# Editing a minibinder against phosphoglycerate kinase

The target is phosphoglycerate kinase from Pseudomonadota, possibly a single domain of it.

Target sequence: MSLWLARHAQPLVAPGICYGATDMAADAQLTLQAARALALELPLGIAVRVSPLRRCQQLAEALQAERHDLHFTTDMRLREMDFGLWEGVAWTDIPRAAIDAWTADFAQHRFGGQESANEVLERVASAWDALHALHDTLWIAHSGIAQAATLLHQGMRHISRAEDWPLSKLPYGGWVRF

Starting binder sequence: MEWNLSDEEFIEMAEELQKEDVDYEEKYEELYEKLRRANPELSDEELKRLVRKVFAIILFFADR

Predicted starting complex, target first:
Amino acid sequence: MSLWLARHAQPLVAPGICYGATDMAADAQLTLQAARALALELPLGIAVRVSPLRRCQQLAEALQAERHDLHFTTDMRLREMDFGLWEGVAWTDIPRAAIDAWTADFAQHRFGGQESANEVLERVASAWDALHALHDTLWIAHSGIAQAATLLHQGMRHISRAEDWPLSKLPYGGWVRF
Amino acid sequence: MEWNLSDEEFIEMAEELQKEDVDYEEKYEELYEKLRRANPELSDEELKRLVRKVFAIILFFADR
Repeated sequence: MSLWLARHAQPLVAPGICYGATDMAADAQLTLQAARALALELPLGIAVRVSPLRRCQQLAEALQAERHDLHFTTDMRLREMDFGLWEGVAWTDIPRAAIDAWTADFAQHRFGGQESANEVLERVASAWDALHALHDTLWIAHSGIAQAATLLHQGMRHISRAEDWPLSKLPYGGWVRF
Repeated sequence: MEWNLSDEEFIEMAEELQKEDVDYEEKYEELYEKLRRANPELSDEELKRLVRKVFAIILFFADR
């Protein structure tokens, strides 16, 4: 079994805006380019699970147009972290005290009041445990989900410190295999 | 915990980490230098832990 994880194309958002759950679209042309490249690589019969967020759904739709043989299932567990109160807020407008409270308990503090890093890791772990032992799966998701999958691949289902979080980069429209 | 990075430095680093062609090792070393200057009293081990922590936090914001 192999997990493929594809990241949405570049989102249509101004620099310096905090977002995760905010339902931004991605660049249409870059989405099409990513879908075409991915379509050439995917094995026959790969199961596809897609984040509900628009930027991921766009990639899934473009991929479906290239690969009529694939069936797509939306999976809420693959959505990006919800930054709650800070969604759509410029980083310059987030109070330093809020950042300090978060960094004092990175793993468990719900930055913006909705989700902690460990809560994201837990829901991604649920999707990870549901992976088929004998069939390849594609996740169309986000950077935060790729980071969670990296931890799960290493056998980490829980973090305690910010230092535990991976520093790897998955480019927009790119993919990795686990 | 206080890391003594200015708001401007935090935002600049976050914007750099959003770029498609960013070199994470280069930015990591840049952050190390900034944090050493801001925290000259820290031991090398304390500084390494601080840099790792701060970089992860900024990346967590920036690379969504």

Every structure and effect described here comes from computer prediction, not from measurement.

## 1. Tyr24→Gln + Arg64→Phe

Problem: Binder Tyr24 rests against target Lys169. The binder's C-terminal Arg64 forms a salt bridge with target Glu80, hydrogen-bonds to Gln147 and Arg7, and touches Tyr19 and Phe83. What do Tyr24→Gln + Arg64→Phe do?

Solution: The variant is predicted to bind worse, so the starting design remains the running best. Gln24 only grazes the target, while Phe64 meets target Glu80, Met81, Phe83 and Gly144. Losing arginine's polar bonds is a plausible cause, though the edits are not separated.

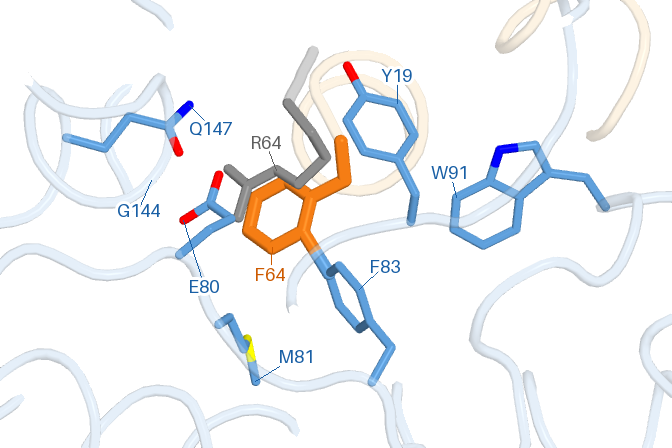
Arg64→Phe near target Tyr19, Glu80, Phe83 and Gln147, with the old side chain gray, the new one orange and target residues blue. These views use one predicted model apiece and draw its polar contacts as dashes; the text goes by what most predictions agree on, which may be fewer bonds.

## 2. Phe60→Thr

Problem: Phe60, in the binder's third helix, sits among target Met81, Phe83, Trp102, Phe106, Ala117 and Trp165. How does Phe60→Thr fare?

Solution: Predicted affinity decreases, and the edit is dropped. Thr60 reaches only target Phe83 and Trp102. A small, partly polar side chain probably leaves this aromatic pocket underfilled.

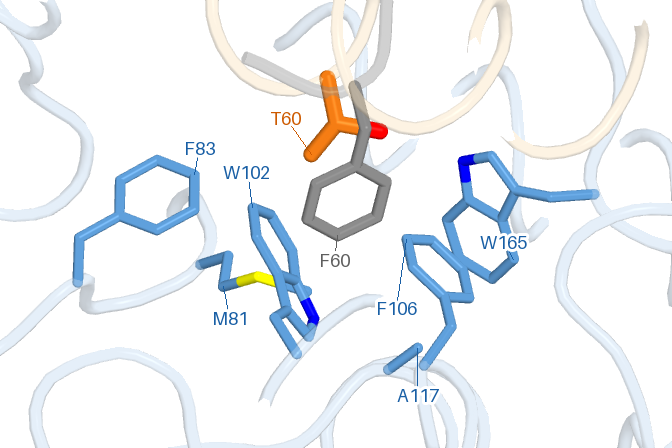
Phe60→Thr among target Met81, Phe83, Trp102, Phe106 and Trp165.

## 3. Ala14→Ile

Problem: Ala14, in the binder's first helix, touches target Trp91. What comes of the bulkier Ala14→Ile?

Solution: Computed binding stays about level, and the running best stands. Ile14 still touches just Trp91, while binder Gln18 loses contact with that ring. The extra bulk seems to fit without finding a new partner.

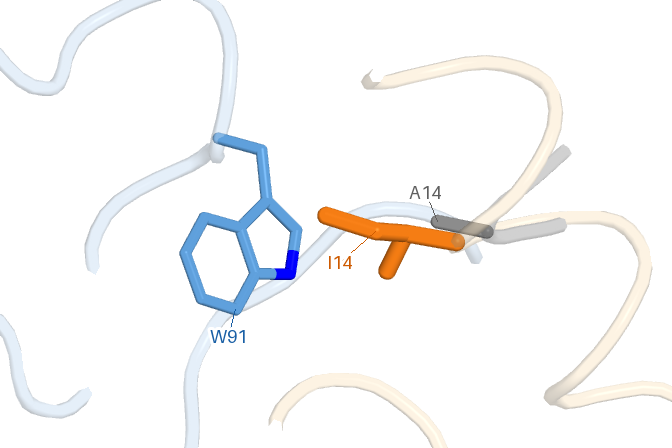
Ala14→Ile beside target Trp91.

## 4. Glu20→Pro

Problem: Glu20, in the loop after the binder's first helix, lies against target Tyr172. Does Glu20→Pro matter?

Solution: The predicted effect is negligible, so Glu20 stays. Pro20 leaves Tyr172 and only brushes target Gln10 and Lys169, suggesting that the original contact contributes little.

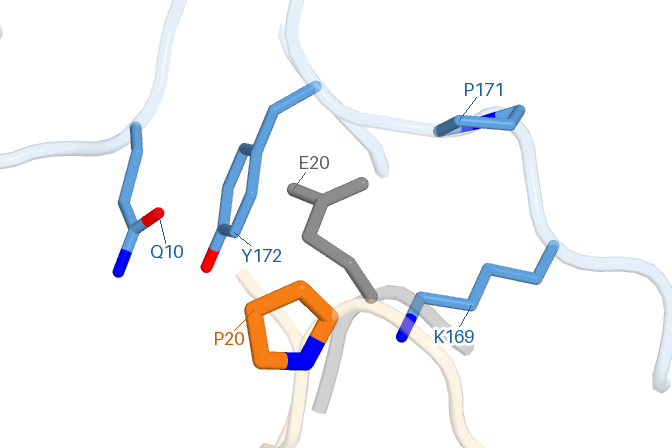
Glu20→Pro near target Gln10, Lys169 and Tyr172.

## 5. Arg52→Glu

Problem: Arg52, in the binder's third helix, hydrogen-bonds to the backbone of target Glu163 and Trp165 and touches Leu167. What follows from the charge reversal Arg52→Glu?

Solution: The edit is expected to hurt and is discarded. Glu52 retains only a faint contact with target Glu163. Glutamate cannot donate hydrogen bonds to backbone carbonyls, and it brings negative charge near an acidic residue; both may contribute.

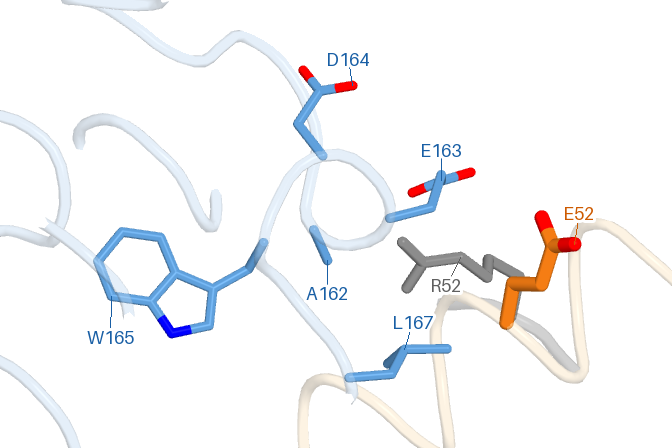
Arg52→Glu beside target Glu163, Trp165 and Leu167.

## 6. Asp63→Arg

Problem: Asp63, in the binder's tail, forms a salt bridge with target Arg7 and hydrogen-bonds to Ser143. How does the interface respond to Asp63→Arg?

Solution: Computed binding goes down, and Asp63 is retained. Arg63 keeps a backbone hydrogen bond to Ser143 but puts positive charge near target Arg7 and Lys169. Repulsion probably replaces attraction in this basic patch.

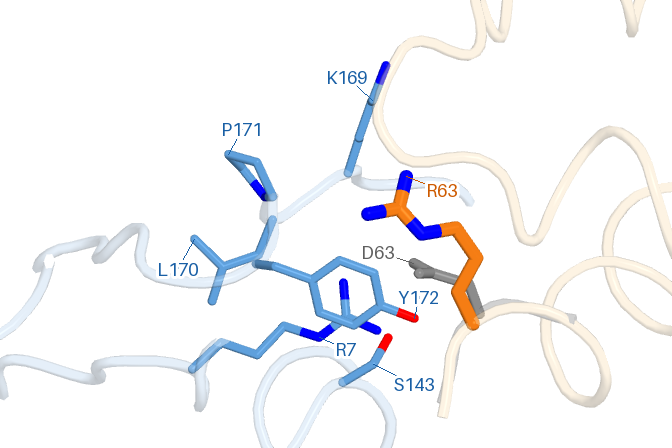
Arg63 in place of Asp63, near target Arg7, Ser143 and Lys169.

## 7. Arg52→Tyr + Lys53→Leu

Problem: Binder Arg52 bonds to the backbone of target Glu163 and Trp165, and its neighbor Lys53 also touches Glu163. What happens with Arg52→Tyr + Lys53→Leu?

Solution: The predicted effect is negative, and neither edit is kept. Tyr52 holds the bond to Trp165 but not to Glu163, while Leu53 meets target Thr103, Phe106 and Ala162. The new nonpolar contacts may not repay the loss of that bond and of positive charge beside Glu163, but neither edit can be singled out.

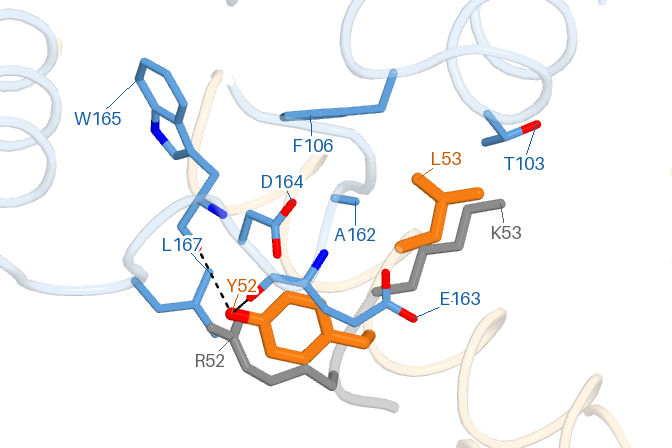
Arg52→Tyr + Lys53→Leu near target Thr103, Phe106, Ala162, Glu163 and Trp165.

## 8. Phe61→Leu

Problem: Phe61, near the end of the binder's third helix, touches target Trp91, Trp102 and Phe111. What is the effect of Phe61→Leu?

Solution: Predicted affinity increases, and this variant becomes the running best. Leu61 keeps both tryptophans and gives up Phe111, while binder Ala56 now reaches target Ala162. The smaller hydrophobic side chain may let the helix settle more comfortably.

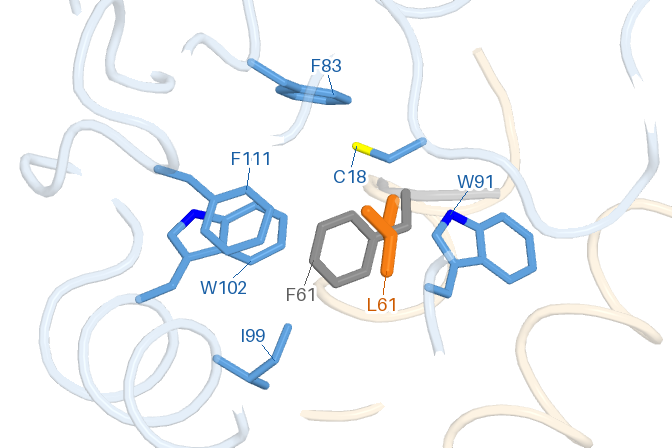
Phe61→Leu among target Trp91, Trp102 and Phe111.

## 9. Glu20→Phe + Leu61→Phe

Problem: Binder Glu20 touches target Tyr172, and Leu61 lies against target Trp91 and Trp102. How do Glu20→Phe + Leu61→Phe compare?

Solution: The pair is predicted to bind far worse and is rejected. Phe20 adds target Gln10, and Phe61 adds Ile94 and Phe111, but binder Leu5 and Lys53 lose hydrogen bonds to target Arg96 and Thr103, respectively. Undoing the previous gain probably explains part of the drop, and the ring at position 20 may add to it.

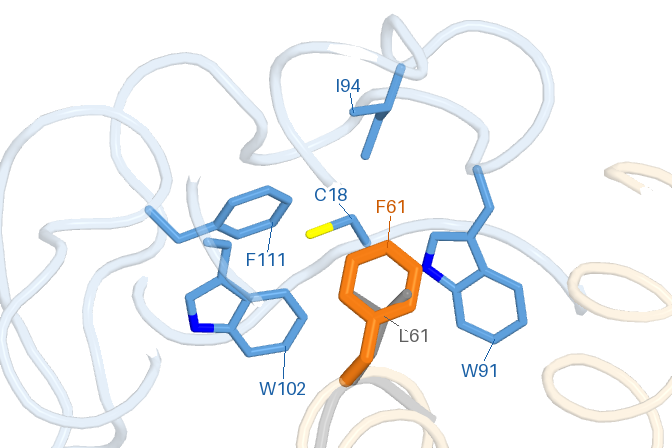
Leu61→Phe among target Trp91, Ile94, Trp102 and Phe111.

## 10. Tyr24→Gln + Ala56→Val

Problem: Tyr24, in the binder's second helix, touches target Lys169, and Ala56, in the third, touches target Ala162. Where do Tyr24→Gln + Ala56→Val lead?

Solution: Computed binding goes up, and both edits join Leu61 in the running best. Gln24 hydrogen-bonds to the backbone of target Leu167, and Val56 contacts target Phe106, Ala162, Trp165 and Leu167. Valine plausibly fills a hydrophobic gap, although the credit belongs to the pair.

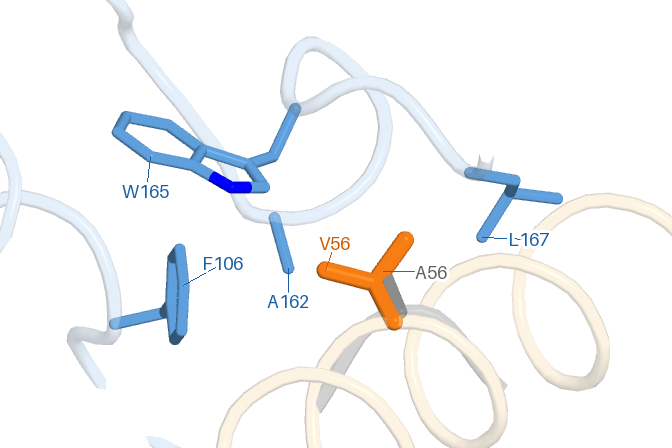
Ala56→Val among target Phe106, Ala162, Trp165 and Leu167.

## 11. Ile11→Tyr + Ala14→Ile

Problem: On the binder's first helix, Ile11 touches target Trp91 and Thr92, and Ala14 touches Trp91. What do Ile11→Tyr + Ala14→Ile bring?

Solution: Predicted affinity decreases sharply, so the running best is unchanged. Both positions keep their partners, but binder Glu15 and Ala62 lose target Trp91, and Leu61 loses target Cys18. Since Ile14 alone was neutral in the starting design, crowding from Tyr11, or from both together, is the likely cause.

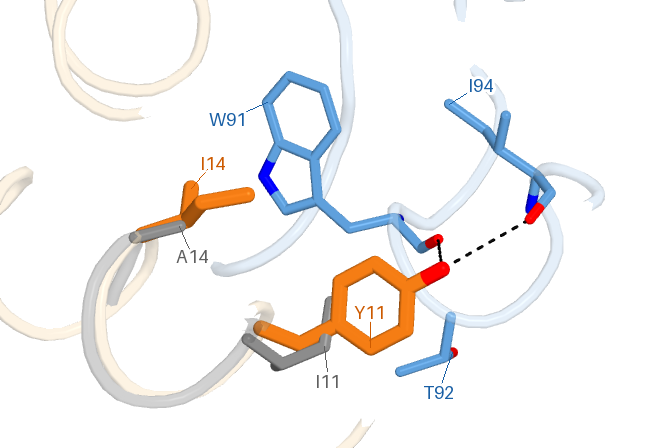
Ile11→Tyr + Ala14→Ile beside target Trp91 and Thr92.

## 12. Ile57→Val + Leu59→Asn

Problem: In the binder's third helix, Ile57 contacts target Trp102, Thr103 and Phe106, and Leu59 contacts target Leu167. Do Ile57→Val + Leu59→Asn shift the prediction?

Solution: The variant is predicted to bind about equally and is not adopted. Val57 preserves isoleucine's partners, whereas Asn59 merely skims target Gln147 and Leu167. Binder Gln24 and Tyr28 also let go of Leu167. Valine appears hydrophobic enough here, and Leu59 seems dispensable.

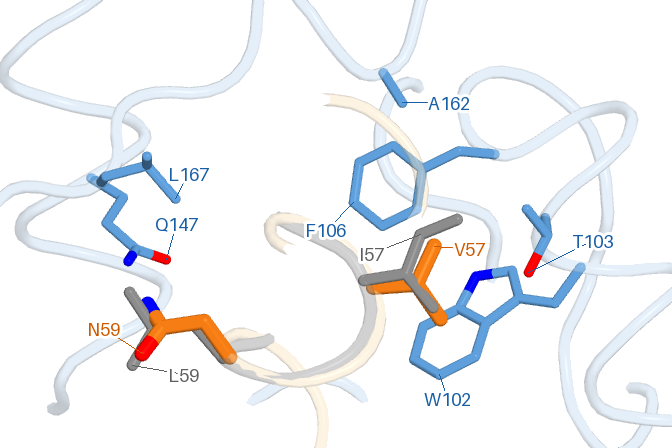
Ile57→Val + Leu59→Asn near target Trp102, Thr103, Phe106, Gln147 and Leu167.

## 13. Lys53→Thr + Ile57→Asn

Problem: Binder Lys53 now hydrogen-bonds to the backbone of target Thr103 and touches Ala162, while Ile57 meets target Trp102, Thr103 and Phe106. What results from Lys53→Thr + Ile57→Asn?

Solution: The predicted effect is strongly negative, and both edits are dropped. Thr53 keeps only Ala162, Asn57 loses Trp102, and binder Val56 loses target Leu167. A polar amide probably suits this aromatic surface poorly, though the missing lysine bond may matter too.

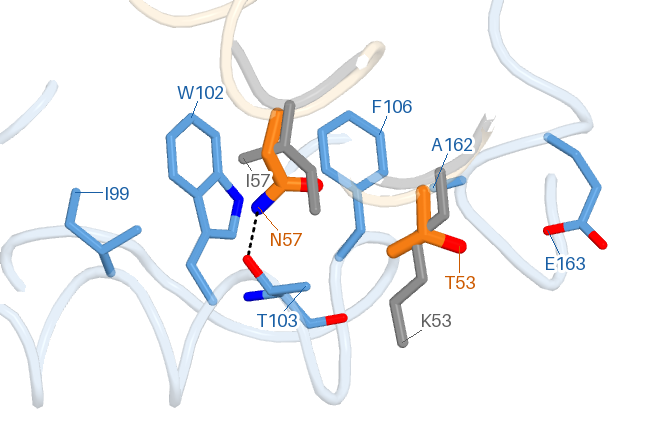
Lys53→Thr + Ile57→Asn near target Trp102, Thr103, Phe106 and Ala162.

## 14. Phe55→Gln

Problem: Phe55, in the binder's third helix, lies against target Leu167. How does Phe55→Gln turn out?

Solution: The edit is expected to hurt, so Phe55 stays. Gln55 still touches Leu167, while contacts shift around the binder's N-terminus and first helix. The local contacts do not explain the result; the ring may cover leucine better or support the binder's fold.

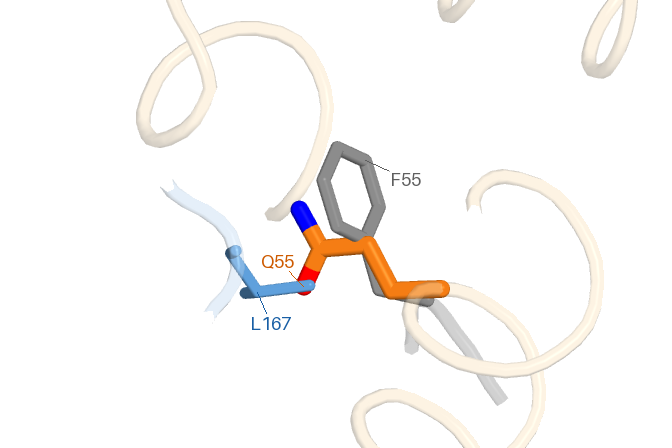
Phe55→Gln beside target Leu167.

## 15. Arg64→Glu

Problem: Binder Arg64 pairs with target Glu80, hydrogen-bonds to Gln147, Arg7 and Tyr19, and touches Phe83. What does Arg64→Glu do?

Solution: Predicted affinity decreases, and Arg64 is kept. Glu64 forms salt bridges with target Arg7 and Arg55 and hydrogen bonds with His8, Tyr19, Ser143 and Tyr172, but leaves Glu80, Phe83 and Gln147. Arginine's original partners appear more valuable, perhaps because the new bonds do not repay the cost of stripping water from a carboxylate.

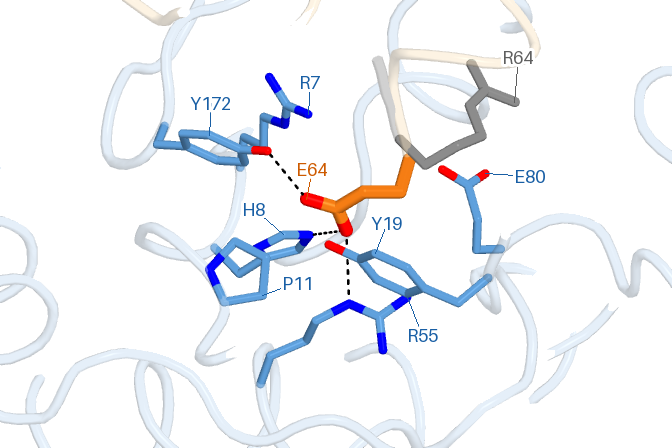
Arg64→Glu among target Arg7, His8, Tyr19, Arg55, Glu80 and Tyr172.

## 16. Trp3→Tyr + Leu59→Asn

Problem: Trp3, near the binder's N-terminus, touches target Ile99 and Thr103, and Leu59 touches target Leu167. What do Trp3→Tyr + Leu59→Asn change?

Solution: Computed binding hardly moves, and the running best stands. Tyr3 trades Ile99 for target Arg96, and Asn59 again makes only slight contact. Binder Gln24 once more loses its bond to Leu167, suggesting that this bond is not essential and that positions 3 and 59 have some latitude.

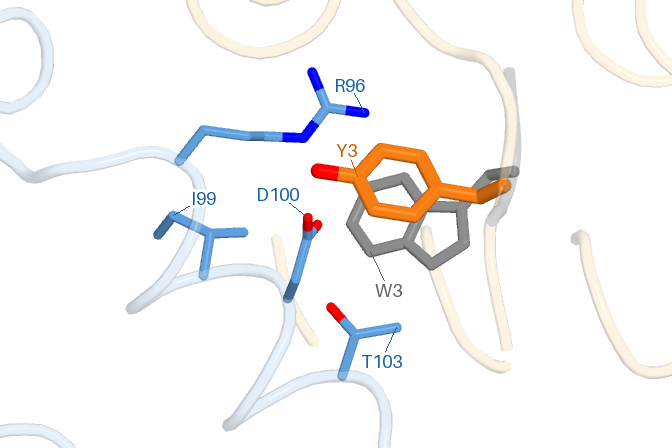
Trp3→Tyr near target Arg96, Ile99 and Thr103.

## The overall best design

Variant 10 is the overall best, carrying Tyr24→Gln + Ala56→Val + Phe61→Leu. It is predicted to bind far better than the starting design, with a confidently modelled interface.

Final binder sequence: MEWNLSDEEFIEMAEELQKEDVDQEEKYEELYEKLRRANPELSDEELKRLVRKVFVIILFLADR

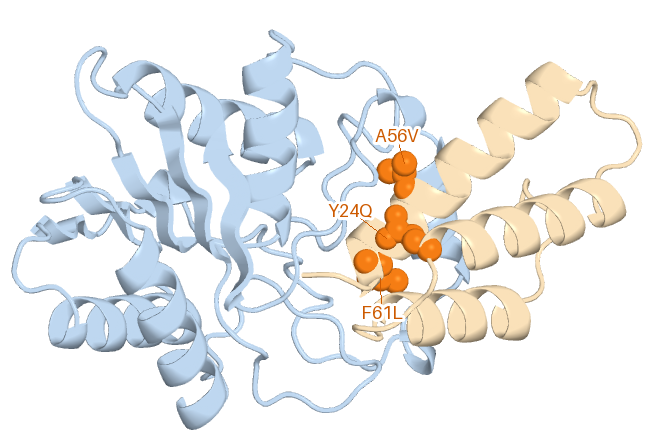
The final complex, with the target pale blue, the binder pale orange and side chains that differ from the start as orange spheres.

## What this target wants from a binder

The predictions favor a hydrophobic face on the binder's third helix, sized to the target's aromatic surface around Trp91, Trp102, Phe106 and Trp165. That means a large ring at binder position 60, leucine rather than phenylalanine at 61, and probably valine at 56 and isoleucine or valine at 57. Phenylalanine is also preferred to glutamine at 55.

Around that face, they favor binder Arg52 for the target backbone at Glu163 and Trp165, Asp63 for target Arg7, and Arg64 for target Glu80. Binder Lys53 may also be worth keeping, while positions 3, 14, 20 and 59 tolerate some substitutions.

The predictions argue against reversing the charge at 52, 63 or 64, placing small polar residues on the hydrophobic face, and enlarging 11 and 14 together beside target Trp91. Extra contacts alone do not guarantee better predicted binding.